# Mutations in a nanobody against flavodoxin

The target is flavodoxin from Clostridiaceae.

Target sequence: MKKISIIYSSQSGNVEVLANEIYEGAKEAGADVTIKLVHEASKEDVLSADALAFGSPSKNNNNIDQEDLAPFLKQFELTLNENKPVVLFGSYGWDNGEFMEKFKDLMNDYSFKVIGDIAVNEAPSKEELKKSRELGKLLAK

Starting nanobody, numbered sequentially along the chain: QVQLVESGGGLVQAEGSLRLSCLVSGDYKSKVSMGWYRQAPGKQREFVARIGISGGLAYADSVRGRFTISKDNSKKTLYLQMGSLQPEDTAVYYCRLSGNNVYWGQGTQVTVSS

Predicted complex (target, then binder):
């Protein structure tokens, strides 16, 4: 059974809604899925997983969460992580989605294999919820 | 299309130095991270050094202070200057270029004798 860890930072709940859809999609596809806020997650949640999802809202300077998520991810900066497919997800207010490009660049620098992403303006639409569920299924393949 | 060719490996005595080169041929069409990895016999391939997409440098703890990564864009070449070499540095060294696609070189052997 494929182990999937979903780890995210959320402020207003929009990222949490995406995380829950990814969880449901991966679970429907038969994966062993965990979902944790980043402050509840550990290094082992990443190391033991076969595939990952990381989520963040857009924060100051159009970056991912710098208080909890970025430091958590930095723990994997010096390893080779290309055996772990990842999907990235998040929400933004008035920026143009620049945070998601920075997120992809960071994951590429850390050698993760980004296989999909979703960034939504504020609350996700019905179509964006469906896409999030498909990303969960993609991780479980 | 894109090819990476490492060179500069060889046999060197402990405390010696080597400079590895990685020549990039072909055109990559995205921002890229460039780095060096190594694999000793019977071990997993491990990170050595990286120039990130935004130019930031990172080094494995085991090589920090002894190795220096650099690049010359005009020569399309990535370098690894290795100093104070120890037998534990013996490995095949691989160049990695990562952006929209990931490319690996074939590797160059570095052997450090005591």

All structures and binding effects described here come from computation rather than measurement.

(1) Provided R50F+G52S+R96K is present, the binder's hold on the target is predicted to loosen greatly. In the starting design, which is the first baseline, R50 in CDR2 hydrogen-bonds to the backbone of target E77 and D109, while G52 just grazes D109. R96 in CDR3 forms a salt bridge with target E82 and rests against S111. The mutant cannot be placed reliably. Phenylalanine cannot supply arginine's hydrogen bonds, a plausible cost, but the effects of the three mutations are not separated.

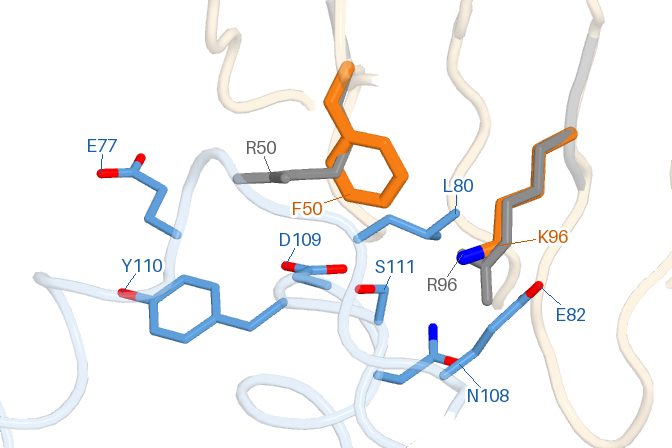
R50F and R96K laid onto the baseline pose near target E77, E82, D109 and S111, with old side chains gray, new ones orange and target residues blue. The close-ups each come from a single predicted structure, whose polar contacts are dashed; the discussion ignores those that don't recur across predictions.

(2) Under S98N, the interface is expected to become much weaker. S98 in CDR3 hydrogen-bonds to target N108 through both backbone and side chain, whereas the mutant has no well-defined binding mode. Asparagine is also polar, so the likely difficulty is geometric: its longer amide may not fit where the short hydroxyl does.

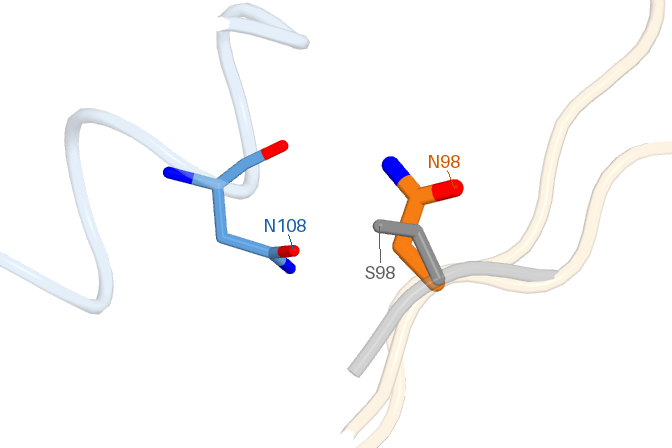
S98N laid onto the baseline pose beside target N108.

(3) Carrying Y59L, the binder is predicted to attach with about equal firmness. Tyrosine and leucine at this CDR2 position both merely brush target L78, which suggests that the ring and its hydroxyl contribute little. The baseline keeps tyrosine.

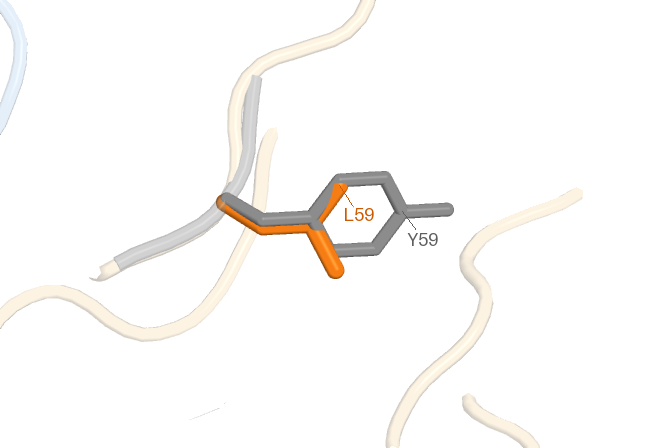
Y59L, with no target residue near enough to be drawn.

(4) For G99L, the prediction is a large reduction in binding. G99 in CDR3 makes only glancing contact with target N108, and with leucine there the binder's placement becomes uncertain. A branched hydrocarbon may sit poorly beside this polar residue, or may disturb the loop that presents binder S98.

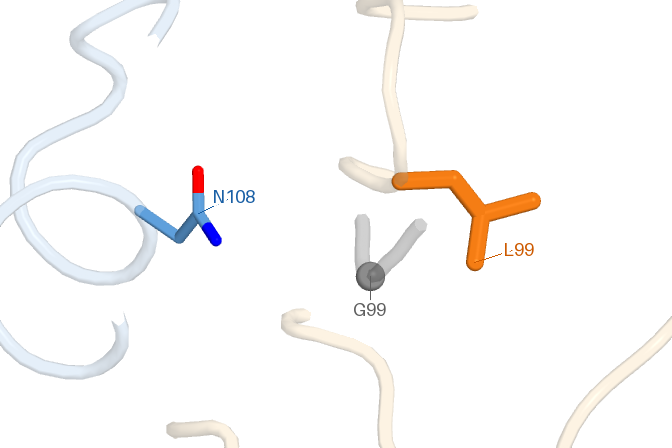
G99L beside target N108.

(5) When I53V is introduced into the baseline, modelled binding is essentially unchanged. I53 in CDR2 lies against target D105, N108 and D109, and its backbone hydrogen-bonds to D109. Valine keeps all of this except the N108 contact, and binder S33 gains a hydrogen bond to D109. The smaller branched side chain appears sufficient on this helix, but the mutation is not adopted here.

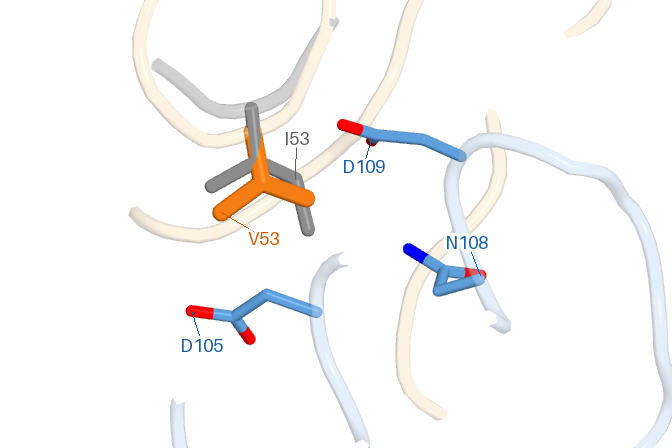
I53V against target D105, N108 and D109.

(6) Provided G99N is present, the binder's hold is predicted to loosen. Asparagine, like the glycine it replaces in CDR3, only skims target N108, and binder S33 again gains a hydrogen bond to target D109. These contacts do not explain the loss. The starting design remains the baseline.

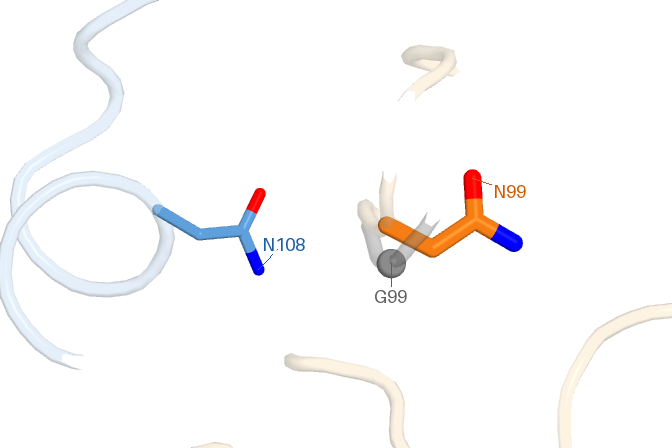
G99N beside target N108.

(7) Under K29P, the interface is expected to become stronger. Neither lysine nor proline at this CDR1 position has a lasting contact with the target. The bond from binder S33 to target D109 appears, but it also appears in mutants 5 and 6 without a gain. Proline restricts the backbone and may act indirectly by steadying the loop. K29P enters the baseline.

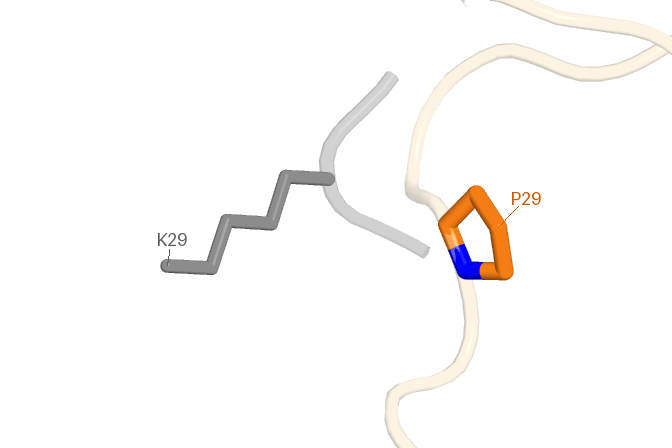
K29P, with no target residue near enough to be drawn.

(8) Carrying R50L+I53L, the binder is predicted to attach much less firmly. In the baseline these CDR2 residues converge on target D109, with R50 also reaching the backbone of target E77; the mutant yields no dependable pose. Leucine at 50 removes the side chain's charge and hydrogen-bond donors, as phenylalanine does in mutant 1. The altered branching at 53 may also contribute.

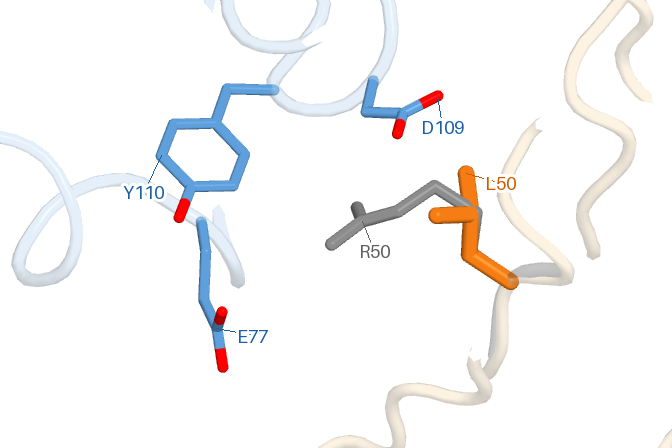
R50L laid onto the baseline pose near target E77, D109 and Y110.

(9) For V32P+N101D+V102A, the prediction is sharply reduced binding. V32 in CDR1 and N101 in CDR3 have no persistent target contact, and V102 only grazes target E82, yet the mutant has no clear position on the target. Lost contacts offer little explanation. Proline could distort CDR1, or aspartate could be unwelcome near a largely acidic surface, but neither is tested alone.

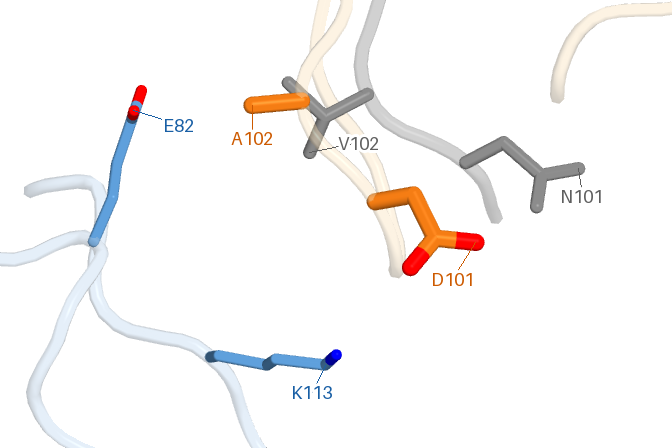
V102A and N101D near target E82 and K113.

(10) When G99N+V102A is introduced into the baseline, computed binding improves. Both CDR3 positions keep their marginal contacts, 99 with target N108 and 102 with target E82. The new interactions arise between them: binder N100 hydrogen-bonds through its backbone to target N108 and also bonds to the backbone of target V114, while binder N101 bonds to target K113. The loop seems to settle differently. Since G99N alone is unfavorable in mutant 6, its effect apparently depends on A102, P29 or both. Both mutations are carried forward.

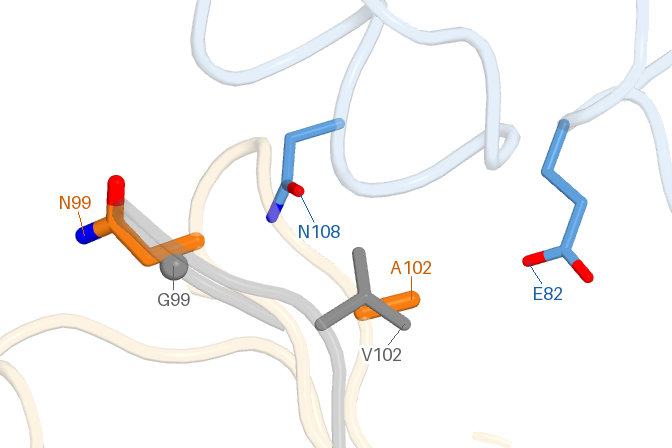
G99N and V102A near target N108 and E82.

(11) Provided S33R is present, the binder's hold is expected to loosen severely. In this baseline, S33 of CDR1 lightly touches target N108 and D109, and the arginine mutant cannot be positioned with confidence. Although a positive charge might seem suited to D109, there is probably too little room against the helix for so long a side chain.

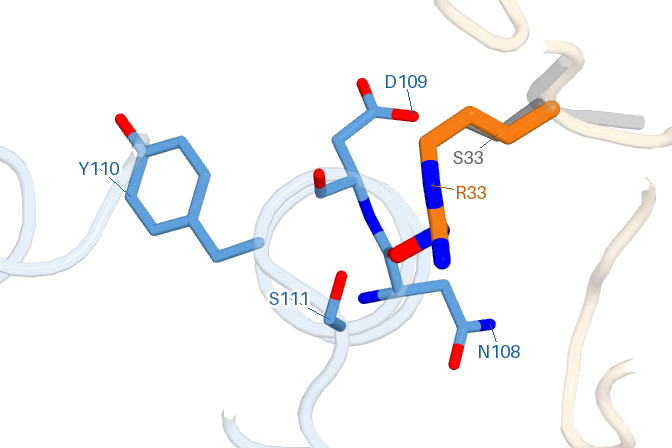
S33R near target N108, D109, Y110 and S111.

(12) Under A58D, the modelled interface becomes much weaker. A58 in CDR2 just reaches target L78, and aspartate leaves the binding mode unresolved. A carboxylate here would lie near both that nonpolar leucine and the acidic target E77, so loss of solvation and charge repulsion are reasonable explanations.

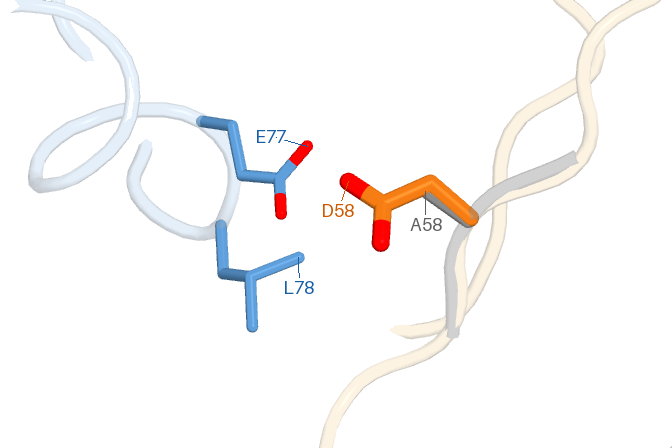
A58D laid onto the baseline pose beside target E77 and L78.

(13) Carrying I53V+A58V+Y59L, the binder is predicted to attach more firmly. Within CDR2, V53 gives up target N108 but keeps its contacts with D105 and D109, V58 brushes target E77 as well as L78, and L59 has no steady contact. I53V and Y59L are each about neutral in the starting design, which points toward the larger nonpolar group at 58. A58V is never isolated, however, and the gain may belong to the combination. All three enter the baseline.

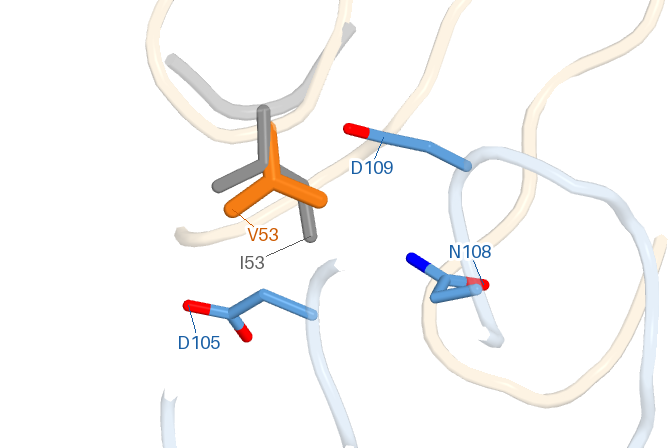
I53V beside target D105, N108 and D109.

(14) For the reversion N99G, the prediction is a large loss of binding. Either residue only skims target N108, but with glycine, binder N100 loses its backbone hydrogen bond to N108, and binder S33 loses both its bond and its packing with target D109. In this background, N99 seems to support the contacts of other residues, perhaps by limiting the flexibility of CDR3. The preference is opposite to that in mutant 6, and asparagine stays.

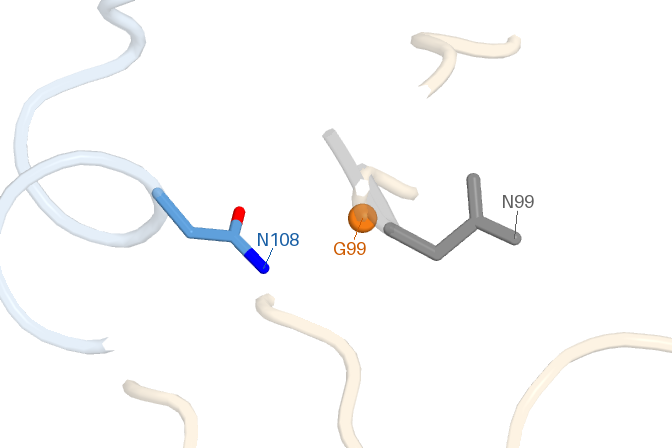
N99G beside target N108.

(15) When K31R+S33T+R50G is introduced into the baseline, predicted binding is greatly weakened, and the binder shifts on the target. The salt bridge from CDR1 position 31 moves from target D105 to D109, and residue 33 leaves target N108 and D109 for L78. Baseline R50 has a salt bridge with target E77 besides its bonds to the target backbone, whereas glycine merely grazes L78. Binder V53 loses its packing on target D105 and trades its backbone bond to D109 for one to E77, and binder R96 leaves target S111. New contacts from binder Y37 and V58 to target L78 do not compensate. Removing R50 may release the original alignment, though the other mutations could share the blame.

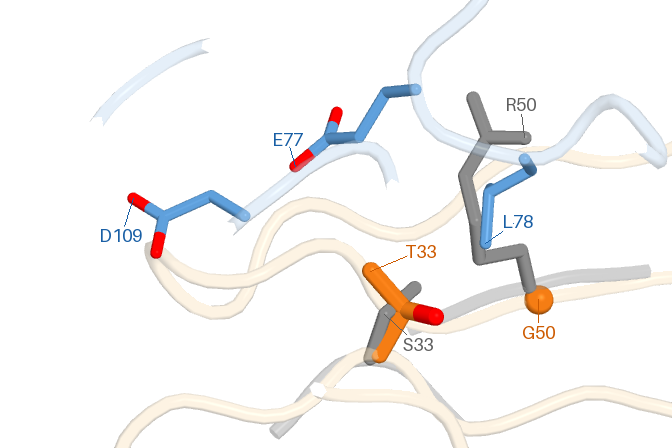
S33T and R50G near target E77, L78 and D109, with the baseline binder laid onto the mutant's pose.

(16) Provided V58N+N99L+A102N is present, the binder's hold is predicted to loosen greatly. The original residues make only light contacts: V58 with target E77 and L78, N99 with target N108, and A102 with target E82. No reliable complex emerges for the mutant. Leucine at 99 is also unfavorable in mutant 4, making it a suspect, but polar amides in place of two small nonpolar groups may add to the loss.

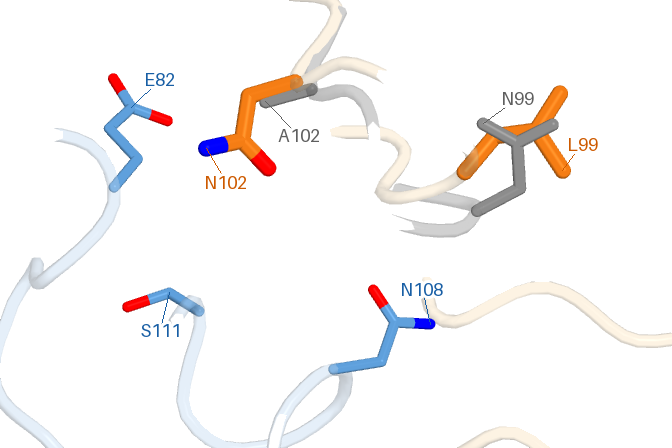
A102N and N99L laid onto the baseline pose near target E82, N108 and S111.

(17) Under S33H, the interface is expected to become far weaker. Binder S33 now nestles against target N108 and D109 and hydrogen-bonds to D109, while the histidine mutant finds no settled pose. Histidine can form hydrogen bonds too, so bulk is the likelier problem, as with arginine in mutant 11. Serine is retained.

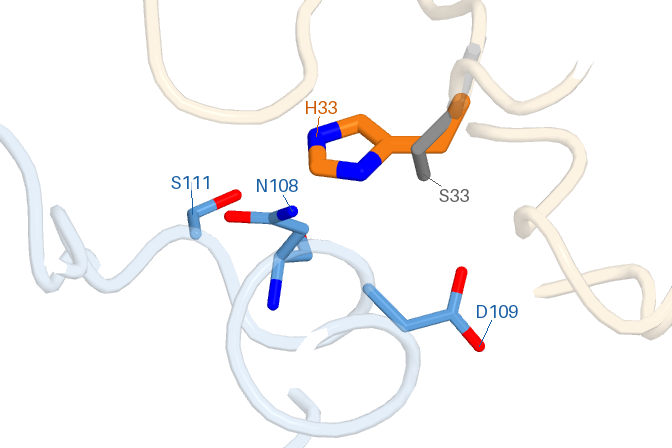
S33H near target N108, D109 and S111.

The best design overall is mutant 13, which differs from the start by K29P+I53V+A58V+Y59L+G99N+V102A. It is predicted to bind far better than the starting nanobody, and its interface is modelled with confidence.

Final sequence: QVQLVESGGGLVQAEGSLRLSCLVSGDYPSKVSMGWYRQAPGKQREFVARIGVSGGLVLADSVRGRFTISKDNSKKTLYLQMGSLQPEDTAVYYCRLSNNNAYWGQGTQVTVSS

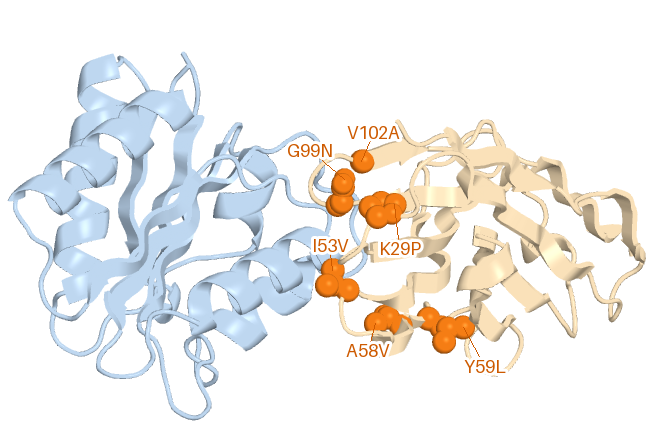
The whole final complex, with the target pale blue, the binder pale orange and the side chains that differ from the start as orange spheres.

The predictions favor a binder that meets this target's acidic residues with positive charges: K31 for target D105, R96 for target E82, and R50 for target E77 and the backbone of E77 and D109. Against target N108 and D109 they favor small hydrogen-bonding serines at binder positions 33 and 98, with valine or isoleucine at 53. The framework aromatics Y37, F47 and W104 cover target L78 and L80, although no mutant tests them.

The predictions also favor residues with little direct contact: proline at 29, a small nonpolar side chain at 58, and asparagine at 99 in the company of P29 and A102, where binder N100 and N101 engage target N108, K113 and V114. They disfavor larger side chains at 33 and 98, aspartate at 58, leucine at 99, and every tested combination that removes R50.